The site on this bacterial PilZ domain-containing protein mixes exposed nonpolar side chains with charged residues and the backbone of a β-strand. A nanobody binding here has to cover the nonpolar surface while satisfying any polar groups it takes out of water. The structures and binding effects described below all come from prediction, and none has been measured.

Target: MAKNSQEQRRFPRVPAEKAVLVKKLGDESSETLAKTRMVGGGGCMFVHHESLGVGTAVELLISLPSRVIKAQGRVVWETVAQGGTVEVGVEFLDVSAKDRRALEAAVAGAVAAVS

Starting nanobody: QVQLVESGGGLVQAGGSLRLSCAASGATFSLDIMTWFRQAPGKEREFVAAVLWSDGFATYLPSVKGRFTISRDNAKNTVYLQMSSLKPEDTAVYYCGGLKTLGPLRASRIDYWGQGTQVTVSS

This is the structural model for those sequences.
Amino acid sequence: MAKNSQEQRRFPRVPAEKAVLVKKLGDESSETLAKTRMVGGGGCMFVHHESLGVGTAVELLISLPSRVIKAQGRVVWETVAQGGTVEVGVEFLDVSAKDRRALEAAVAGAVAAVS
Amino acid sequence: QVQLVESGGGLVQAGGSLRLSCAASGATFSLDIMTWFRQAPGKEREFVAAVLWSDGFATYLPSVKGRFTISRDNAKNTVYLQMSSLKPEDTAVYYCGGLKTLGPLRASRIDYWGQGTQVTVSS
Repeated sequence: MAKNSQEQRRFPRVPAEKAVLVKKLGDESSETLAKTRMVGGGGCMFVHHESLGVGTAVELLISLPSRVIKAQGRVVWETVAQGGTVEVGVEFLDVSAKDRRALEAAVAGAVAAVS
Repeated sequence: QVQLVESGGGLVQAGGSLRLSCAASGATFSLDIMTWFRQAPGKEREFVAAVLWSDGFATYLPSVKGRFTISRDNAKNTVYLQMSSLKPEDTAVYYCGGLKTLGPLRASRIDYWGQGTQVTVSS
């Protein structure tokens, strides 16, 4: 569970599929295109083809309707899923105010679309 | 099956620009990602750029970011690589690649390849 889940009023975590480029920091050859399953202002969850490792620092480029944002984060949990893929939870550590507002808008839009 | 055909390669001076095209035909709706890779003599194929068909999300090899732009034209089933500020180290055969599913941007994971187009950047 990401520590940023304490931002419940402004940063709800919702089901949302967004394109995400996943990169381990310091490893240029580790880039993977995936999709998020859950997105909030303080973190996200996506499915990855293999374990990244709890504690691993990552850089995520997340495709939102308004813009692509860059979020640095840390893997805080993993769960092995069907077929050997891994559900990966990330806490964002370095998100600009502009990028956080884009995340919040995308979350708000996803909530509205579901209902 | 999907067939990929690259074009637009050639000889260009350092600092110059070139636009590559990749025309896709066949069951192209089955592809999630279109990519460009390149291979210099004696080296492995190296990822250059990728774009998602669905929304145009694009990503790049760090050394080309800001100089190269990948784009797609869904109506023509065509992907482009606009290259600018070219350097001699960009000299390579450029390959268009297609991926059926999301995943690692590695040459070993590409489902369909084109035959390649040569780009030569002279100093």

Residues are numbered sequentially along each chain, without an antibody numbering scheme. At the start, CDR2 residue Phe57 lies against target Ala19, Leu21, Leu33, Leu61, Ser63 and Val68. In CDR3, Gly103 and Leu105 form backbone hydrogen bonds with target Leu33 and Glu31, respectively. All mutations are in the nanobody, and each variant is made from and compared with the template, the best design up to that point.

## Variant 1

Thr59Tyr, in CDR2, greatly increases predicted affinity and becomes the template. Threonine reaches only target Leu21. Tyrosine keeps that contact, extends to Leu61 and Glu31, and hydrogen-bonds to Glu31. A ring tipped with a hydroxyl appears well suited to a spot where leucines border a carboxylate.

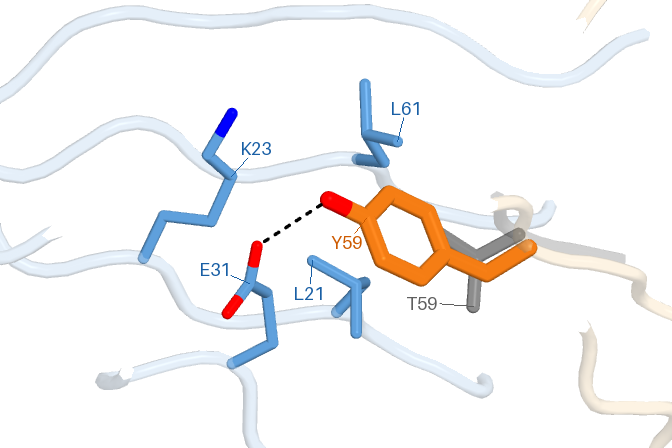
Thr59Tyr beside target Leu21, Lys23, Glu31 and Leu61, with the old side chain gray, the new one orange and the target blue. Dashes in these pictures mark polar contacts in a single prediction; the text counts only contacts that most of the models share.

## Variant 2

With Asp55Gly in CDR2 and Pro104Ile and Leu105Pro in CDR3, the design ranks far lower. No reliable binding mode emerges. In the template, Asp55 only grazes the target, Pro104 meets target His49, and Leu105 rests on target Leu33. Proline lacks an amide hydrogen and could disrupt the backbone pairing at 105, although the three effects cannot be separated.

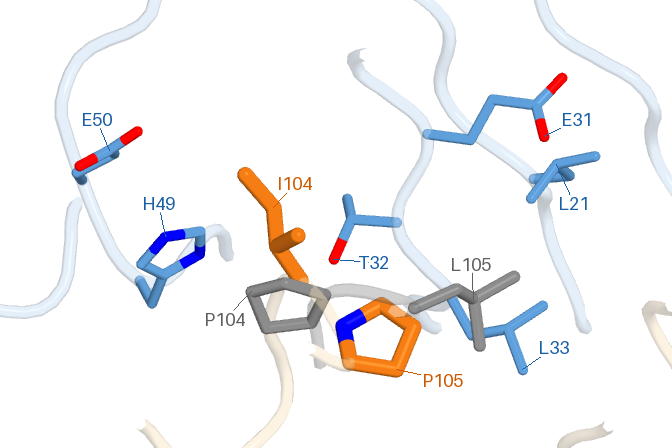
Pro104Ile and Leu105Pro near target Glu31, Leu33 and His49.

## Variant 3

Tyr59Thr, together with Leu102Gly and Arg109Lys in CDR3, decreases predicted affinity. Position 59 loses target Glu31 and Leu61, and position 102 trades packing on target Leu33, Ala34 and Lys35 for a backbone hydrogen bond with His49. Salt bridges form from Lys109 to target Glu50 and from nanobody Asp32 to target Lys35, but apparently do not make up for the lost contacts.

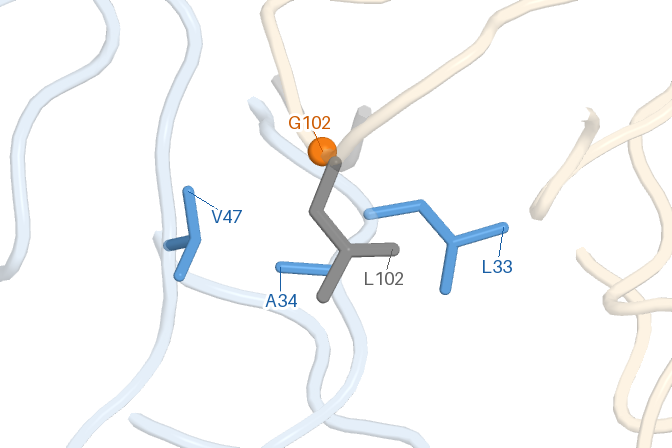
Leu102Gly near target Leu33, Ala34 and Val47, with the old binder laid onto the new pose.

## Variant 4

The CDR3 pair Leu102His and Arg106Lys ranks far lower. Histidine touches the same target residues as leucine, Lys106 settles against target Ser30, and the Asp32 salt bridge reappears. These contacts do not explain the drop, though partly burying a polar ring may be costly.

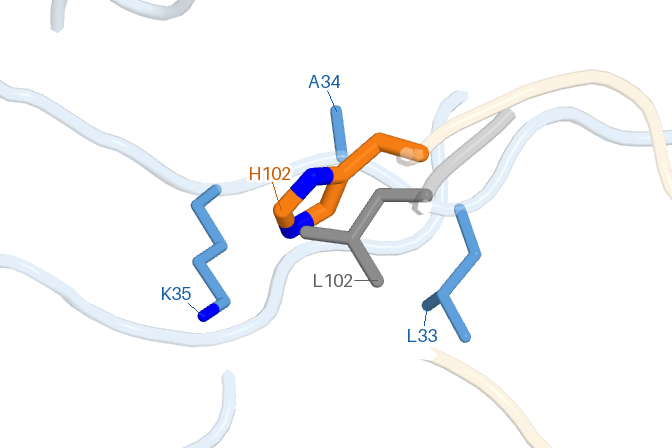
Leu102His against target Leu33, Ala34 and Lys35.

## Variant 5

Combining Leu102Arg, Gly103Glu and Leu105Gly sharply decreases predicted affinity. The complex cannot be modelled with confidence. Both leucines that cover target Leu33 are gone, and a charged side chain appears where glycine pairs with the target backbone. Any of these changes could be responsible.

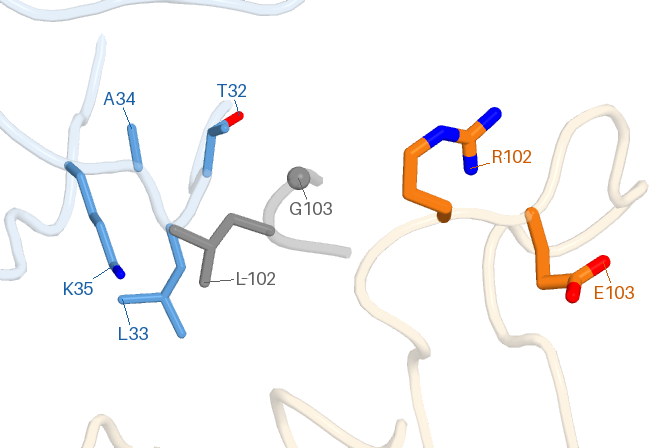
Leu102Arg and Gly103Glu near target Leu33, Ala34 and Lys35, with the variant laid onto the earlier pose.

## Variant 6

Phe57Asp with Pro104Arg ranks far below the template. The binding mode becomes uncertain. A carboxylate is probably a poor substitute for a ring lying in a largely nonpolar patch, but the loss of proline against target His49 may also contribute.

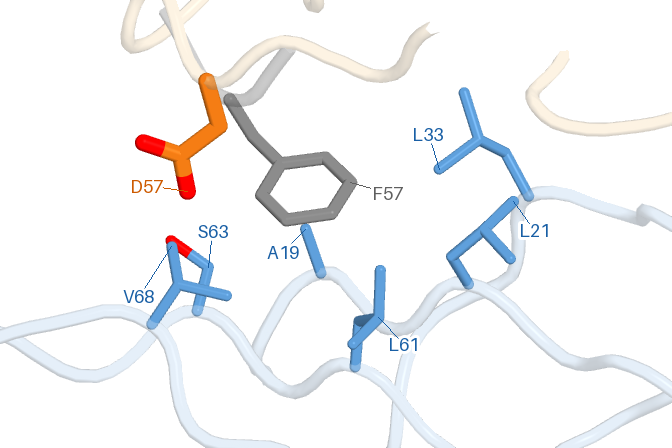
Phe57Asp among target Ala19, Leu21, Leu33 and Val68, with the variant laid onto the earlier pose.

## Variant 7

For Tyr59Ile with Arg109Gln, predicted affinity decreases steeply. No dependable pose is found. Arg109 only brushes target His49, so the likelier cause is isoleucine, which lacks tyrosine's reach and cannot hydrogen-bond to target Glu31 through its side chain.

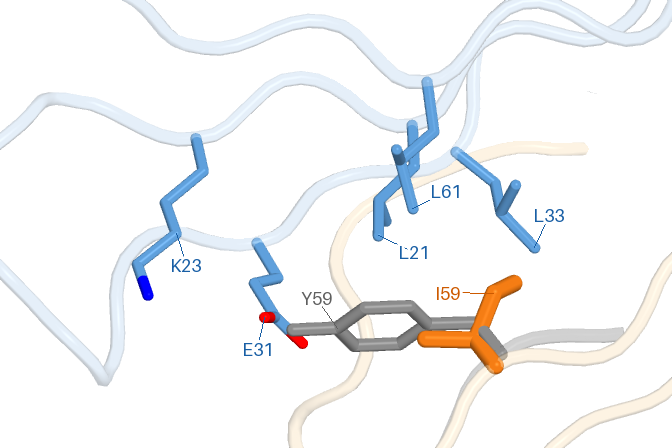
Tyr59Ile near target Leu21, Glu31 and Leu61.

## Variant 8

Ser54Arg, in CDR2, leaves the ranking about the same and is not kept. Serine makes no stable target contact. Arginine brings a positive charge near target Lys35, with little apparent penalty, perhaps because both side chains are flexible.

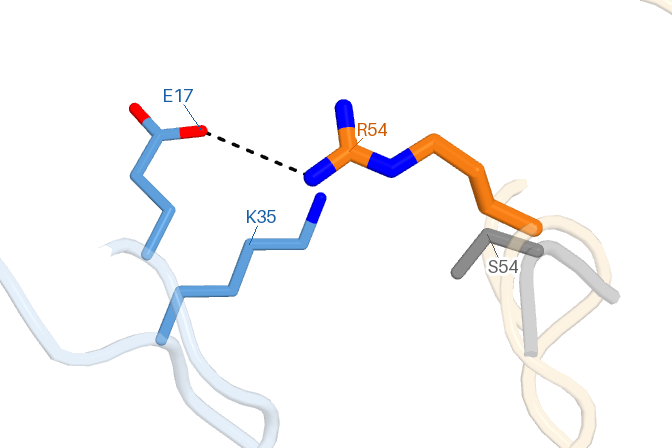
Ser54Arg near target Glu17 and Lys35.

## Variant 9

Tyr59Phe plus Pro104Ile ranks much lower. The nanobody's placement is no longer well defined. One mutation removes the hydroxyl that bonds to target Glu31, and the other removes the proline that meets target His49 and may stiffen CDR3. Their shares of the loss are unresolved.

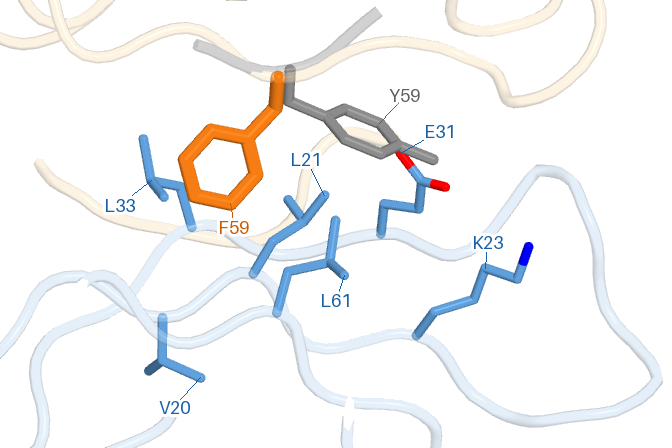
Tyr59Phe near target Leu21, Glu31, Leu33 and Leu61.

## Variant 10

Leu102Glu, Pro104Thr and Leu105Lys together cause a large decrease in predicted affinity. No trustworthy complex results. Charges replace both leucines around target Leu33, where shedding their water would probably be expensive, and the loop also loses its proline.

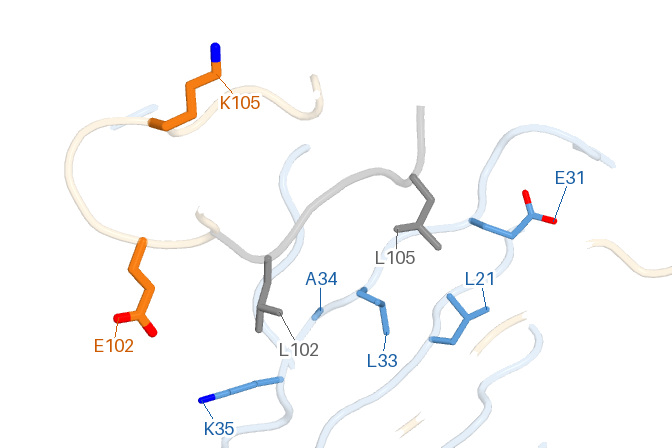
Leu105Lys and Leu102Glu near target Glu31, Leu33 and Lys35, with the variant laid onto the earlier pose.

## Variant 11

Leu52Met in CDR2 with Ser108Asp in CDR3 ranks higher, and both enter the template. Leu52 hardly reaches target Ala19, whereas the longer, flexible methionine packs against Ala19, Leu33 and Lys35. Meanwhile, nanobody Leu102 loses its contact with Leu33. Position 108 has no lasting target contact in either form, so methionine is the more plausible source of the gain, though it is not tested alone.

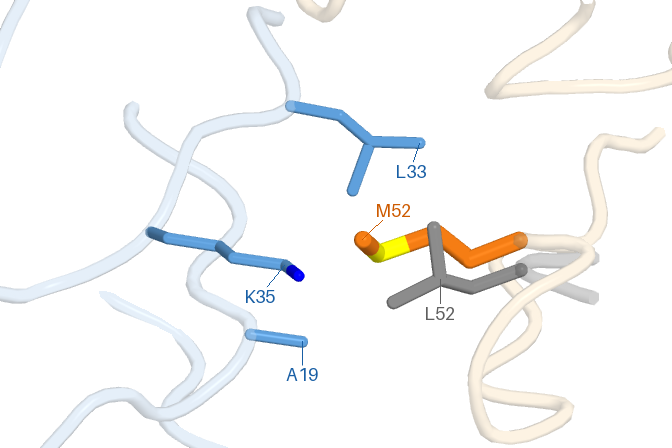
Leu52Met beside target Ala19, Leu33 and Lys35.

## Variant 12

Predicted affinity decreases greatly with Met52Gln and Phe57Ile. The model gives no convincing pose. Both original residues cover target Ala19 and Leu33. Glutamine introduces a polar amide there and isoleucine lacks a broad, flat ring, so either could spoil the fit.

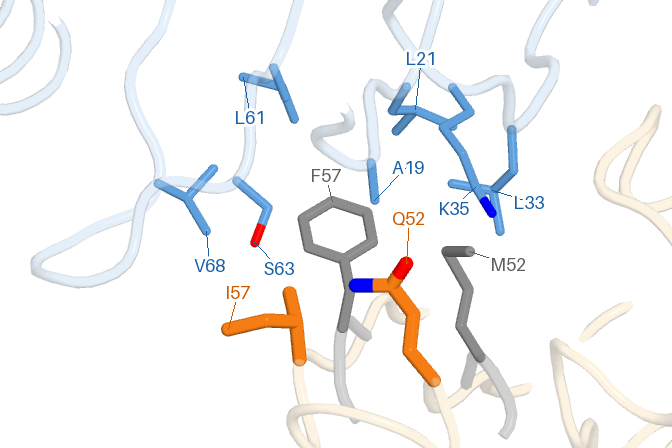
Phe57Ile and Met52Gln near target Ala19, Leu21, Leu33 and Val68.

## Variant 13

Asp55Gln leaves predicted affinity essentially unchanged, and the template stands. Aspartate skims target Ala19, while glutamine hydrogen-bonds to its backbone. The new bond may simply replace one with water.

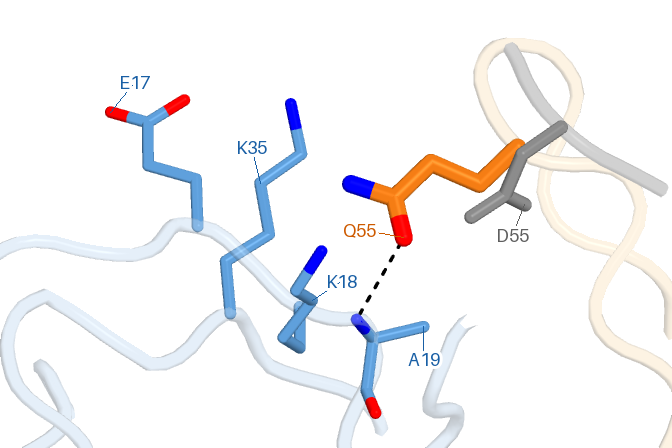
Asp55Gln near target Lys18, Ala19 and Lys35.

## Variant 14

Phe29Ser in CDR1, combined with Ser54Arg and Asp55Gln, ranks higher and becomes the template. Nanobody Ser29 and Arg54 make no persistent target contact, and Gln55 only grazes target Ala19 and Lys35. Elsewhere, Arg106 gains packing on target Ser29, and Met52 loses target Lys35. The two CDR2 mutations were each neutral earlier, which suggests an indirect effect of Phe29Ser or of the combination. The contacts offer no clear explanation.

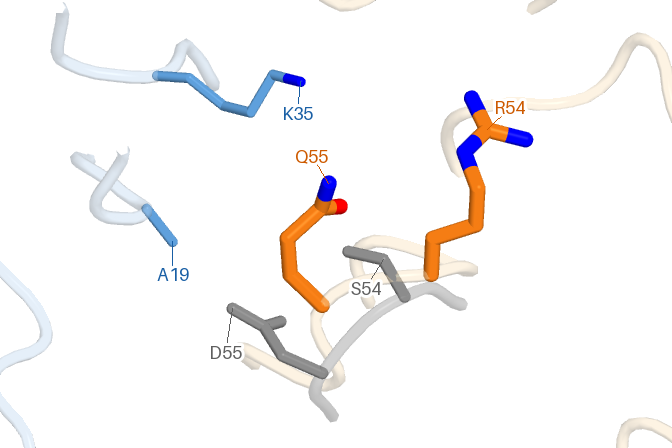
Asp55Gln and Ser54Arg near target Ala19 and Lys35.

## Variant 15

Leu105Phe ranks far lower. The predicted binding mode becomes unreliable. Leucine packs against target Leu33 while its backbone bonds to target Glu31. Phenylalanine is also nonpolar, so size or shape is the probable obstacle.

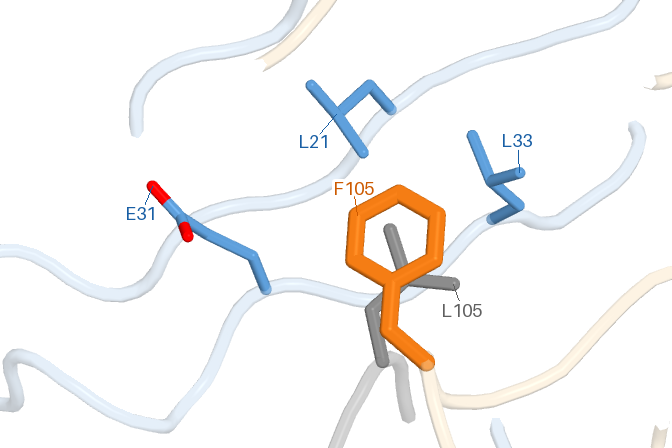
Leu105Phe near target Leu21, Glu31 and Leu33.

## Variant 16

Predicted affinity decreases with Arg106Tyr. Arginine lies against target Ser29, whereas tyrosine contacts Ser30, as lysine did in variant 4. Arginine's long side chain and guanidinium group may suit this polar loop better, but the small shift does not establish why.

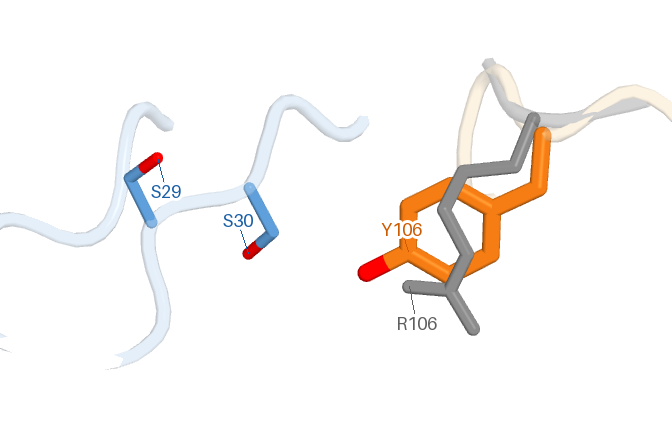
Arg106Tyr beside target Ser29 and Ser30.

## Variant 17

Phe57Tyr ranks far below the template. No well-supported pose remains, although only a hydroxyl has been added. The patch formed by target Ala19, Leu21, Leu33, Ser63 and Val68 may offer that group too little room or no well-placed partner.

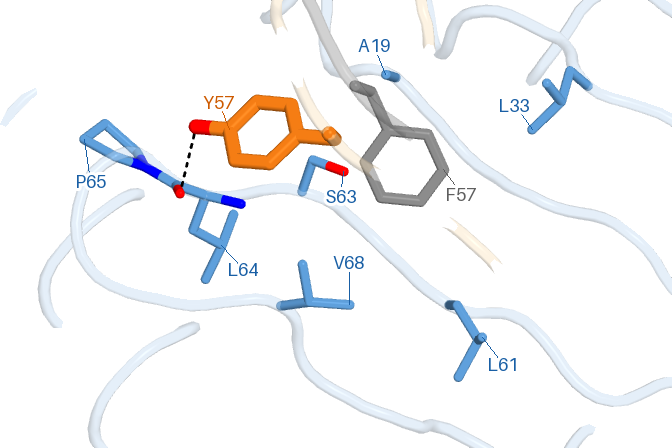
Phe57Tyr near target Ala19, Leu61, Ser63 and Val68.

## Variant 18

Gly103Val, Leu105Trp and Arg106Leu together decrease predicted affinity greatly. The interface cannot be placed with confidence. Added bulk at 103 and 105 could obstruct backbone pairing with target Leu33 and Glu31, and the arginine contact with target Ser29 is also removed.

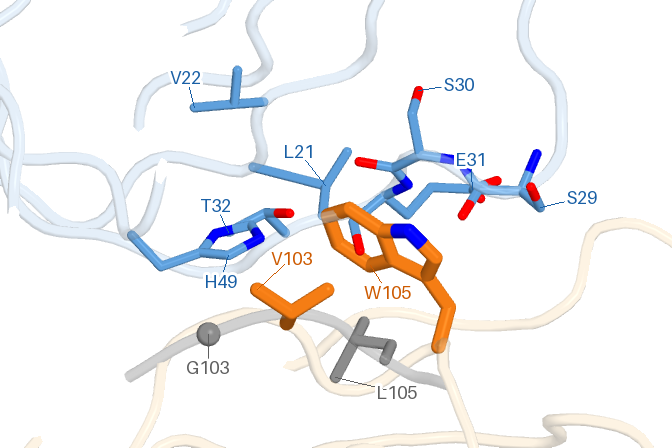
Leu105Trp and Gly103Val near target Leu21, Glu31 and Thr32, with the variant laid onto the earlier pose.

## Variant 19

Tyr59Phe on its own ranks far lower. Again no reliable pose is obtained. The ring that could cover target Leu21 and Leu61 remains, which points to the hydroxyl and its bond to target Glu31 as important. That bond alone does not explain the lost pose, since designs with Thr59 keep theirs without it.

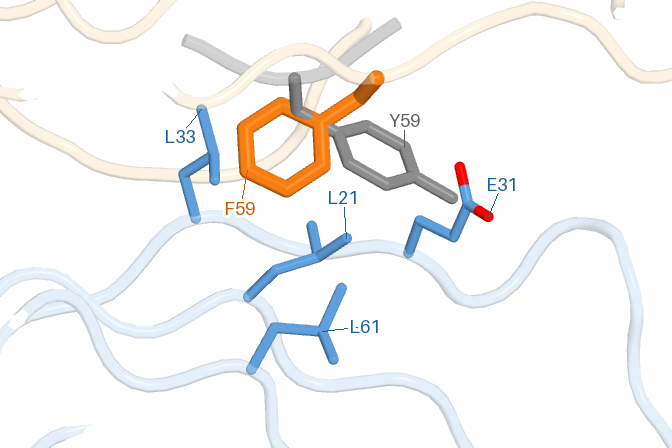
Tyr59Phe beside target Leu21, Glu31, Leu33 and Leu61.

## The resulting design

Variant 14 is the best design overall. It carries Phe29Ser, Leu52Met, Ser54Arg, Asp55Gln, Thr59Tyr and Ser108Asp, ranks far higher than the starting nanobody, and has a confidently predicted interface.

Final nanobody: QVQLVESGGGLVQAGGSLRLSCAASGATSSLDIMTWFRQAPGKEREFVAAVMWRQGFAYYLPSVKGRFTISRDNAKNTVYLQMSSLKPEDTAVYYCGGLKTLGPLRADRIDYWGQGTQVTVSS

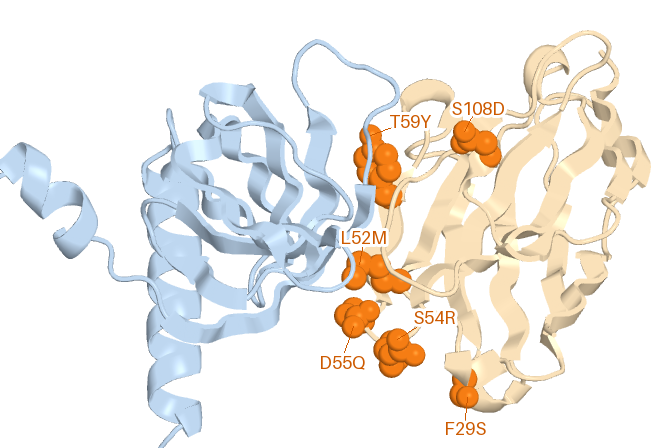
The final complex, with the target pale blue, the nanobody pale orange and side chains that differ from the start as orange spheres.

## What the predictions favor

The predictions favor close-fitting nonpolar cover around target Ala19, Leu21 and Leu33, supplied by nanobody Ile33, Met52, Phe57 and Leu105. The clearest preferences are tyrosine at 59, spanning target Leu21 and Leu61 while bonding to Glu31, phenylalanine at 57, and leucine at 105.

In CDR3, they favor preserving the backbone hydrogen bonds from Gly103 and Leu105 to the target strand, with Arg106 against target Ser29. Leu102 on target Ala34 and Lys35 and Pro104 on target His49 also seem worth keeping, although these two and Gly103 are changed only alongside other residues. Positions 54 and 55 tolerate different polar side chains.

The changes to avoid are adding a hydroxyl at 57, removing it at 59, enlarging 105 and, probably, placing charges on the nonpolar patch. Extra hydrogen bonds or salt bridges at the rim do not by themselves ensure higher predicted affinity.